Biochemist: The target is a putative ester cyclase from the bacterium Hansschlegelia, and the sequence may be one domain of it. The binder is a nanobody, numbered sequentially along the chain.
Target sequence: MTRDELEALYRRYIACLNERRLDEAESFYWDELLYNGERMSRAEWRARAIEDSFAAMPDLQWSVEKLVIEEDFVAARLRDTATLTREWQGLRPTGRRAAFGENVFYRFRDGRIDEVWSIADVVALASPDPA
Starting binder: EVQLVESGGGLVQPGGSLRLSCAASGYTSGISRMGWYRQAPGKGREFVAAISYSGYTNYADSVKGRFTISRDNSKNTVYLQMNSLRAEDTAVYYCAAKDGFFGYIEYWGQGTQVTVSS
What does the target offer at its site?

Structural biologist: It offers a mixed surface. Target helix residues E44, R48 and A49 sit near strand residues Y35, E38 and M40, and a loop runs through E87, W88, Q89 and G90. So there are greasy patches, charges and exposed backbone close together.

In the starting model, the binder's third loop does much of the work. Its F101 packs against Y35, M40 and A49, while F102 and Y104 lie against W88 and Q89. From the first loop, T28 and S29 hydrogen-bond to the target's 89–90 backbone. From the second, S52 and Y53 meet E38, and S54 bonds to E44.

Everything here is computed, not measured: the structures are models, and the binding effects are predictions from scoring those modelled interfaces. Whether any of these designs really binds is unknown.

Biochemist: Take the third loop first. F101 packs on target residues Y35, M40, W45, R48 and A49. Would F to W at position 101 hurt how this binder sticks to the target?

Structural biologist: Yes, it's predicted to hurt, so the current lead stays as it was. The model doesn't settle on a position for W101, so there are no new contacts to trust. Tryptophan is bulkier than phenylalanine, and the likely reason is that this crowded spot has little room for it.

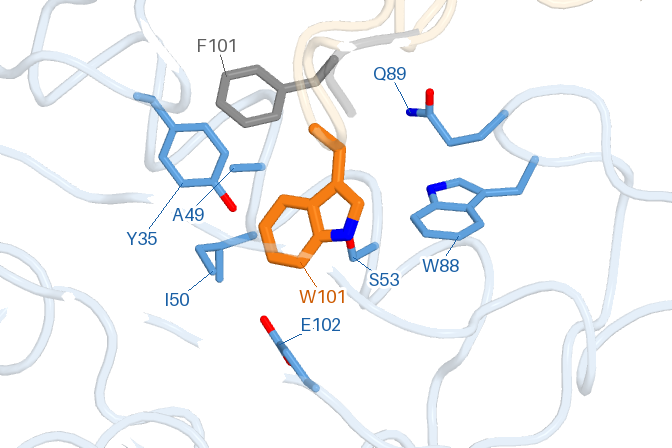
F to W at position 101, with the old side chain gray, the new one orange and target residues including Y35, A49, W88 and Q89 in blue. These views use one predicted model apiece and draw its polar contacts as dashes; only those that persist from model to model count as bonds in the text.

Biochemist: Characterise the effect of Y to W at position 104 on binding. The tyrosine packs on target residues W88, Q89 and V122.

Structural biologist: Neutral: predicted binding is essentially unaltered, and the current lead is kept. W104 holds all three contacts and adds L91. One flat aromatic ring replaces another, which probably explains the even result.

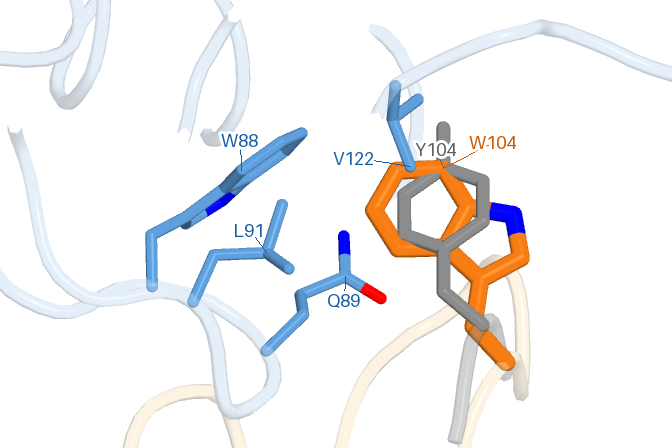
Y to W at position 104, beside target residues W88, Q89, L91 and V122.

Biochemist: Same position, different chemistry. True or false: with Y to E at position 104, the binder no longer binds the target as well as the current lead.

Structural biologist: True; it is predicted to bind less well, and the swap is dropped. E104 has no reliable modelled position. The swap removes an aromatic ring and puts a negative charge near W88 and V122, which are poor partners for it.

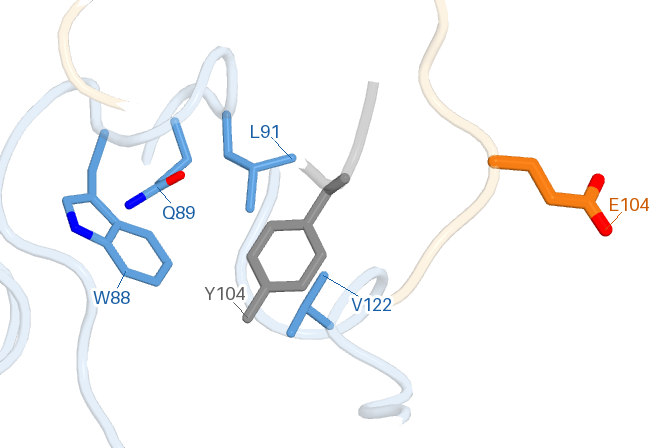
Y to E at position 104, laid onto the earlier design's pose, near target residues W88, Q89, L91 and V122.

Biochemist: Now a pair: G to Q at position 30 in the first loop and S to N at position 54 in the second. G30 only grazes the target's R48, while S54 hydrogen-bonds to E44. Would the pair hurt binding?

Structural biologist: Yes, the prediction is weaker binding, and neither swap is carried forward. Neither new side chain is placed with confidence. Both are larger than what they replace, so crowding is possible, but the trial can't say which swap matters.

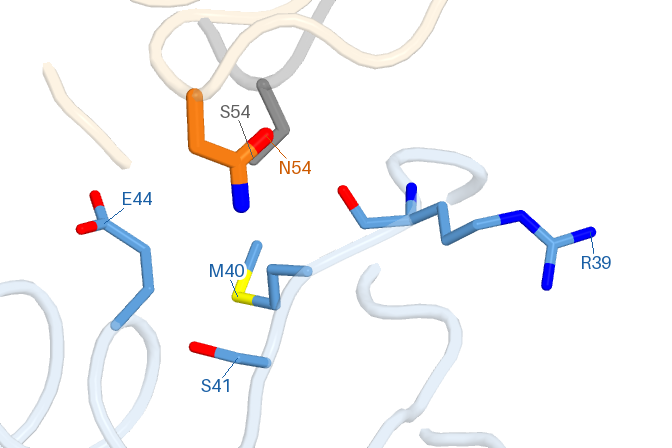
S to N at position 54, with target residues R39, M40, S41 and E44.

Biochemist: Another pair in the second loop: Y to S at position 53 and S to G at position 54. Y53 packs on the target's E44 and R48 and bonds to E38 through its own backbone; S54 bonds to E44. Characterise the effect.

Structural biologist: Unfavourable: predicted binding suffers, and the current lead stands. The new residues have no dependable pose. Together the swaps strip away an aromatic ring and a hydroxyl, so lost contact is the likely cause, though the two can't be separated.

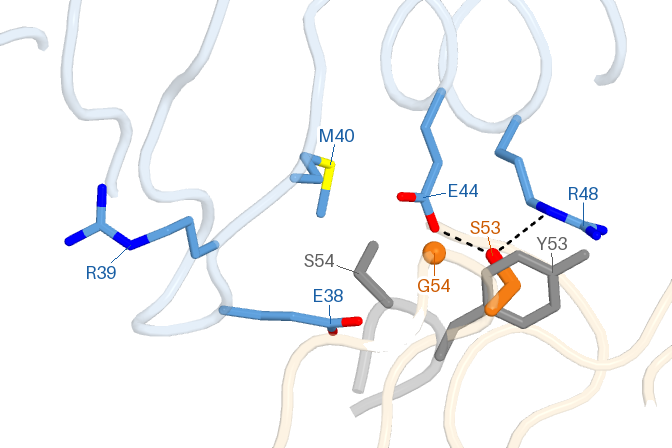
Y to S at position 53 and S to G at position 54, facing target residues E38, R39, M40, E44 and R48.

Biochemist: S52 packs on the target's E38. True or false: with S to R at position 52, the binder no longer binds as well as the current lead.

Structural biologist: True, and the predicted loss is large, so S52 stays. It's a useful surprise, because a positive charge near E38 looks attractive on paper. The model finds no trustworthy place for R52, and the side chain may simply be too long for the space that serine fills.

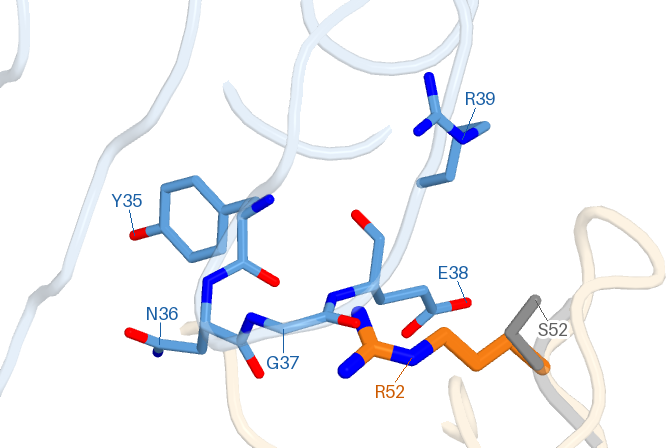
S to R at position 52, laid onto the earlier design's pose, near target residues Y35, N36, E38 and R39.

Biochemist: In the first loop, S29 touches the target's Q89 and hydrogen-bonds to its backbone. Would S to Y at position 29 hurt how this binder sticks?

Structural biologist: Yes, it's expected to, and the serine is retained. Y29 isn't confidently placed. Tyrosine also carries a hydroxyl, so its much greater size is the likelier problem.

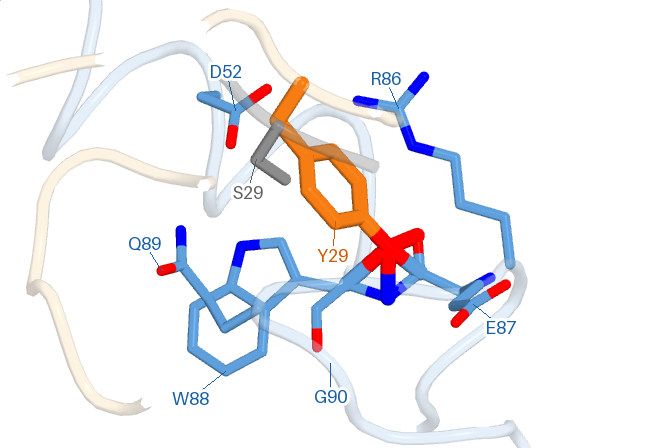
S to Y at position 29, near target residues D52, E87, W88, Q89 and G90.

Biochemist: Back to position 52, where the serine sits against E38. Characterise the effect of S to K there.

Structural biologist: Unfavourable: binding is predicted to suffer, though less drastically than with arginine. The current lead is unchanged. K52 has no clear pose either. Two long, positively charged side chains now fail here, so opposite charge alone doesn't seem to pay for the added bulk.

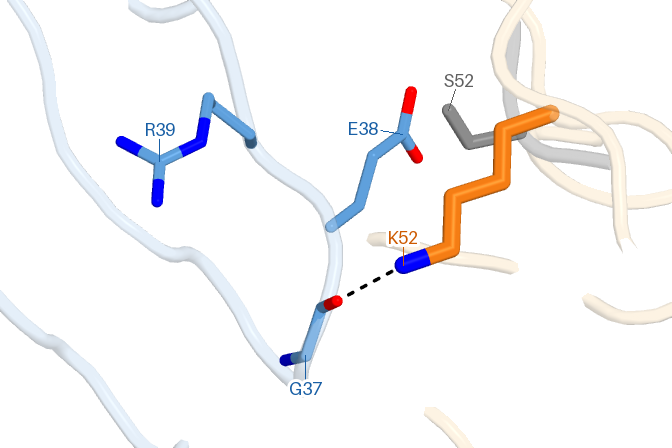
S to K at position 52, with target residues G37, E38 and R39.

Biochemist: Two third-loop swaps together: D to F at position 99 and G to S at position 103. D99 only brushes the target's Q89 and G90, and G103 brushes Q89. True or false: the binder no longer binds as well as the current lead.

Structural biologist: False; it is predicted to bind better, and both swaps are carried into the new lead. F99 now packs on Q89, while S103 makes only light contact with N36 and S118. The whole pose shifts, and the binder's Y27 gains contact with W88 and Q89, while S29 loses its bond to the Q89 backbone. Trading a charge for an aromatic ring may help, but the two swaps aren't tested apart.

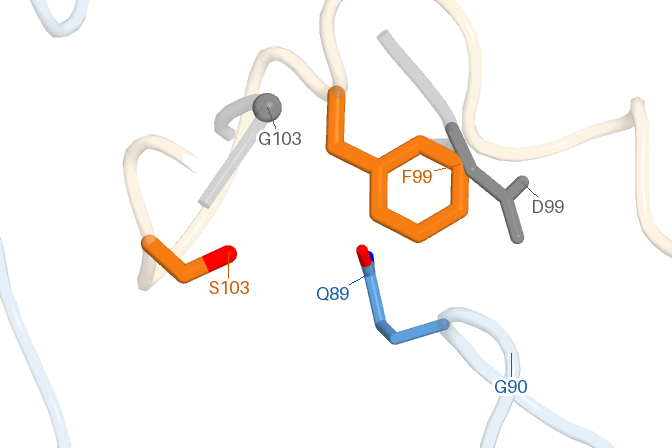
D to F at position 99 and G to S at position 103, with the old binder laid onto the new pose, near target residues Q89 and G90.

Biochemist: On that lead, F99 packs on Q89, and F101 on Y35, M40, R48 and A49. Would F to Y at position 99 with F to W at position 101 hurt binding?

Structural biologist: Yes, the pair is predicted to bind less well, so both phenylalanines stay. Y99 still packs on Q89, but W101 no longer reaches M40. S29 gains a bond to D52, which evidently isn't enough. The poor fit of tryptophan at 101 matches the earlier single swap, though Y99 could contribute too.

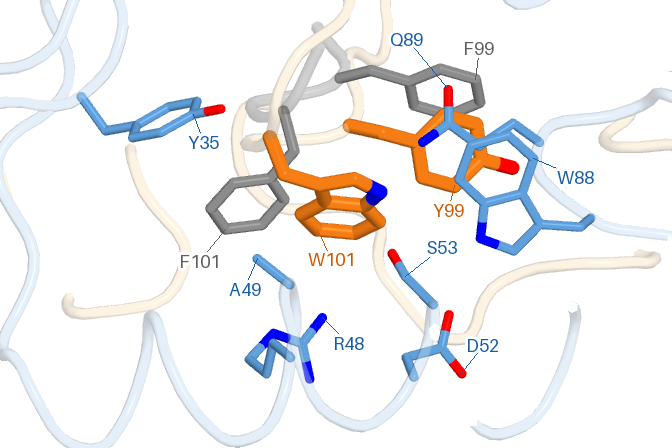
F to Y at position 99 and F to W at position 101, among target residues Y35, R48, A49, W88 and Q89.

Biochemist: Characterise the effect of F to K at position 99, where the phenylalanine packs on Q89.

Structural biologist: Unfavourable, and strongly so: predicted binding drops a long way, and F99 is kept. K99 has no reliable pose. The swap replaces an aromatic ring with a flexible, charged chain, which is probably a poor substitute here.

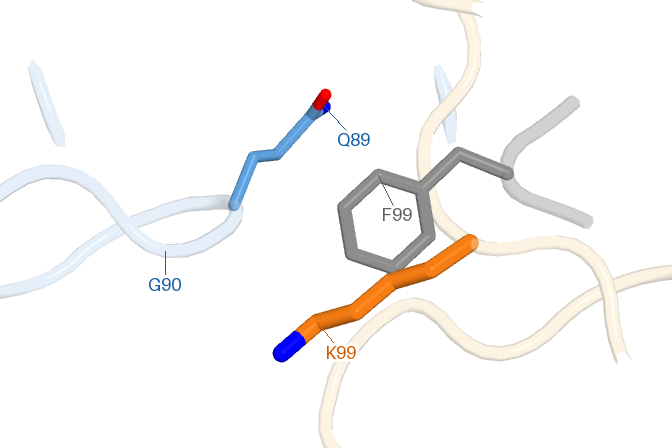
F to K at position 99, beside target residues Q89 and G90.

Biochemist: In the current lead, Y27 hydrogen-bonds to the target's D52 and to the Q89 backbone, and packs on E87, W88, Q89 and G90. True or false: with Y to R at position 27, the binder no longer binds as well.

Structural biologist: True; the prediction is weaker binding, and the tyrosine remains. R27 can't be placed with confidence. With acidic D52 and E87 nearby, a positive charge might have been expected to help, so the contacts don't really explain this result.

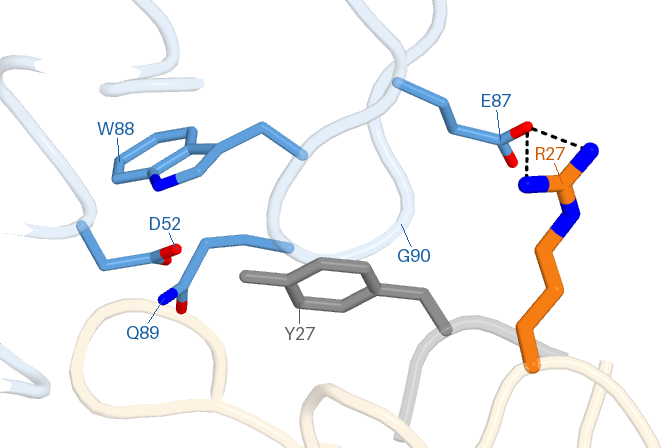
Y to R at position 27, near target residues D52, E87, W88, Q89 and G90.

Biochemist: G100 in the third loop barely meets the target's Y35 and N36. Would G to I at position 100 hurt how this binder sticks?

Structural biologist: No, it should help, according to the prediction, and I100 joins the current lead. The isoleucine packs on Y35 and E38, and its backbone bonds to N36. F102 also gains a backbone bond to Y35, while Y27 and K98 each lose a bond to the target's backbone. The likely gain is a greasy side chain where glycine has none.

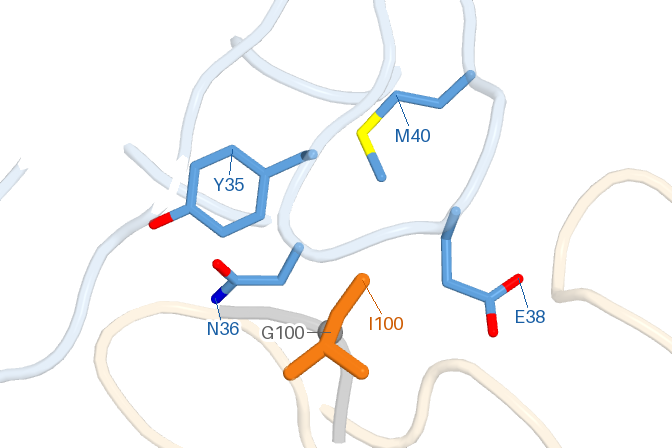
G to I at position 100, with target residues Y35, N36, E38 and M40.

Biochemist: I31 bonds to the target's R48 through its backbone. Characterise the effect of I to Y at position 31.

Structural biologist: Unfavourable: predicted binding suffers, and I31 stays. Y31 keeps that backbone bond, so the trouble seems to lie elsewhere. I100 loses N36 and E38, and F101 loses M40, despite new contacts with R48 and W88. The larger side chain may be disturbing its neighbours.

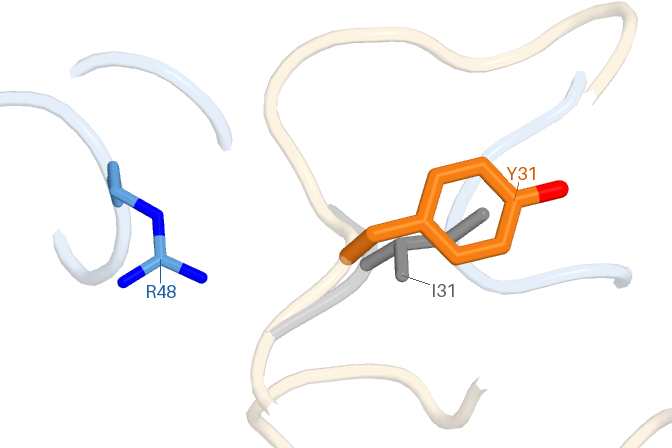
I to Y at position 31, near target residue R48.

Biochemist: Y27 now bonds to D52 and packs on E87, W88, Q89 and G90. True or false: with Y to I at position 27, the binder no longer binds as well as the current lead.

Structural biologist: False; it is predicted to bind better, and I27 is carried forward. That's striking, because I27 itself only grazes E87. Meanwhile T28 gains bonds to E87 through both its side chain and its backbone, and F102 reaches S53, though I31 loses its bond to R48. Perhaps the smaller residue lets T28 settle against E87.

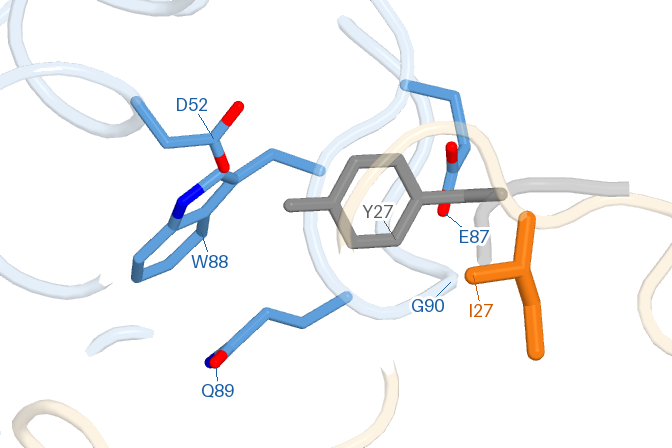
Y to I at position 27, near target residues D52, E87, W88, Q89 and G90.

Biochemist: Y56 in the second loop bonds to the target's E32 and packs on R39; Y107 packs on G90 and bonds to the Q89 backbone. Would Y to L at position 56 with Y to E at position 107 hurt binding?

Structural biologist: Yes, by a wide margin in the prediction, so both tyrosines stay. L56 has no lasting contact, and E107 only skims G90. The pose shifts and T28 loses its bonds to E87. A new salt bridge from the binder's E1 to R92 doesn't make up for that. Losing two aromatic anchors is the likely cause, with the shares unknown.

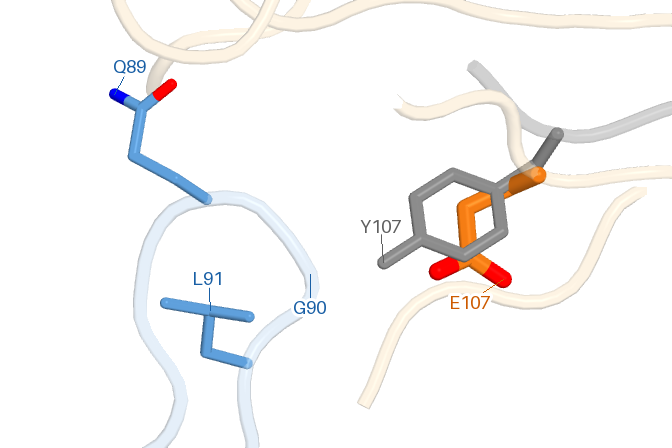
Y to E at position 107, with target residues Q89, G90 and L91.

Biochemist: And Y to W at position 56 alone, against the same E32 and R39? Characterise the effect.

Structural biologist: Neutral: binding is predicted to be about the same, and the current lead keeps its tyrosine. W56 still packs on R39 but gives up the bond to E32, while S29 picks up one to the Q89 backbone. Keeping an aromatic ring over R39 probably matters more than that one lost bond.

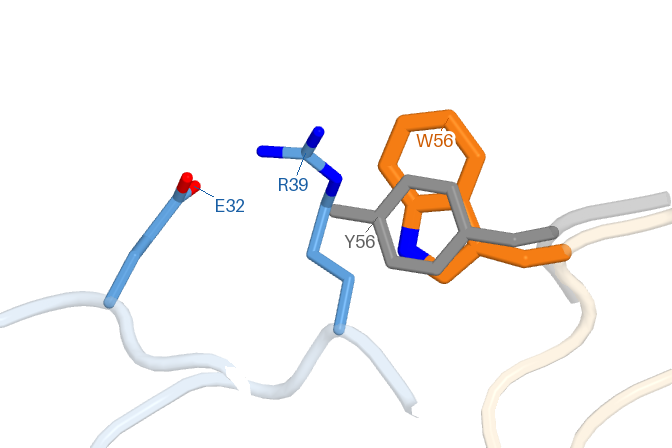
Y to W at position 56, beside target residues E32 and R39.

Biochemist: So which design finishes on top?

Structural biologist: The one carrying I27, F99, I100 and S103. It is predicted to bind far better than the starting binder.
Final design: EVQLVESGGGLVQPGGSLRLSCAASGITSGISRMGWYRQAPGKGREFVAAISYSGYTNYADSVKGRFTISRDNSKNTVYLQMNSLRAEDTAVYYCAAKFIFFSYIEYWGQGTQVTVSS

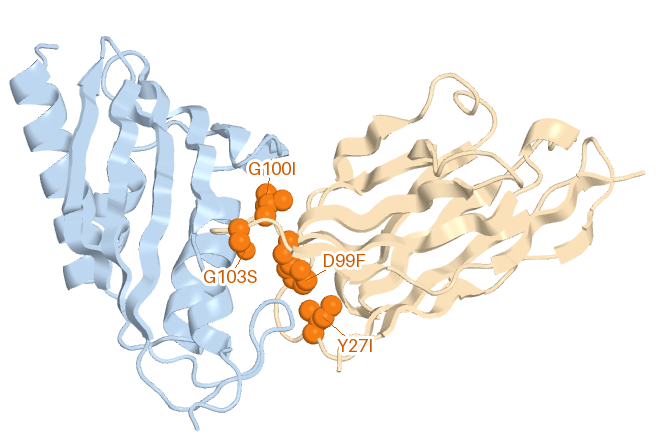
The whole final complex, target pale blue and binder pale orange, with the side chains that differ from the start as orange spheres.

Biochemist: What does this target want from a binder, then?

Structural biologist: The predictions favor a greasy, aromatic third loop. Keep phenylalanine at 101, against Y35, M40 and A49, since tryptophan does worse alone and in a pair. Isoleucine at 100 is favored over glycine. Phenylalanine suits 99 far better than lysine, though its gain over aspartate came together with S103. At 104, tyrosine or tryptophan serves and glutamate doesn't, at least in the starting pose.

Biochemist: And the other two loops?

Structural biologist: Keep 29 and 52 small: tyrosine fails at the first, lysine and arginine at the second. Isoleucine is favored over tyrosine at 31, and at 27 over tyrosine, which itself beats arginine. T28 then bonds to E87. At 56, an aromatic ring over R39 looks useful, and Y107 may matter too, but its only swap came with L56. The paired trials also favor leaving G30, Y53 and S54 alone, without showing which counts most. R33 forms a salt bridge with E38 in the final model, though it is never varied.

Above all, avoid adding bulk or charge just because an opposite charge sits nearby. Beside E38, that idea fails twice in the predictions.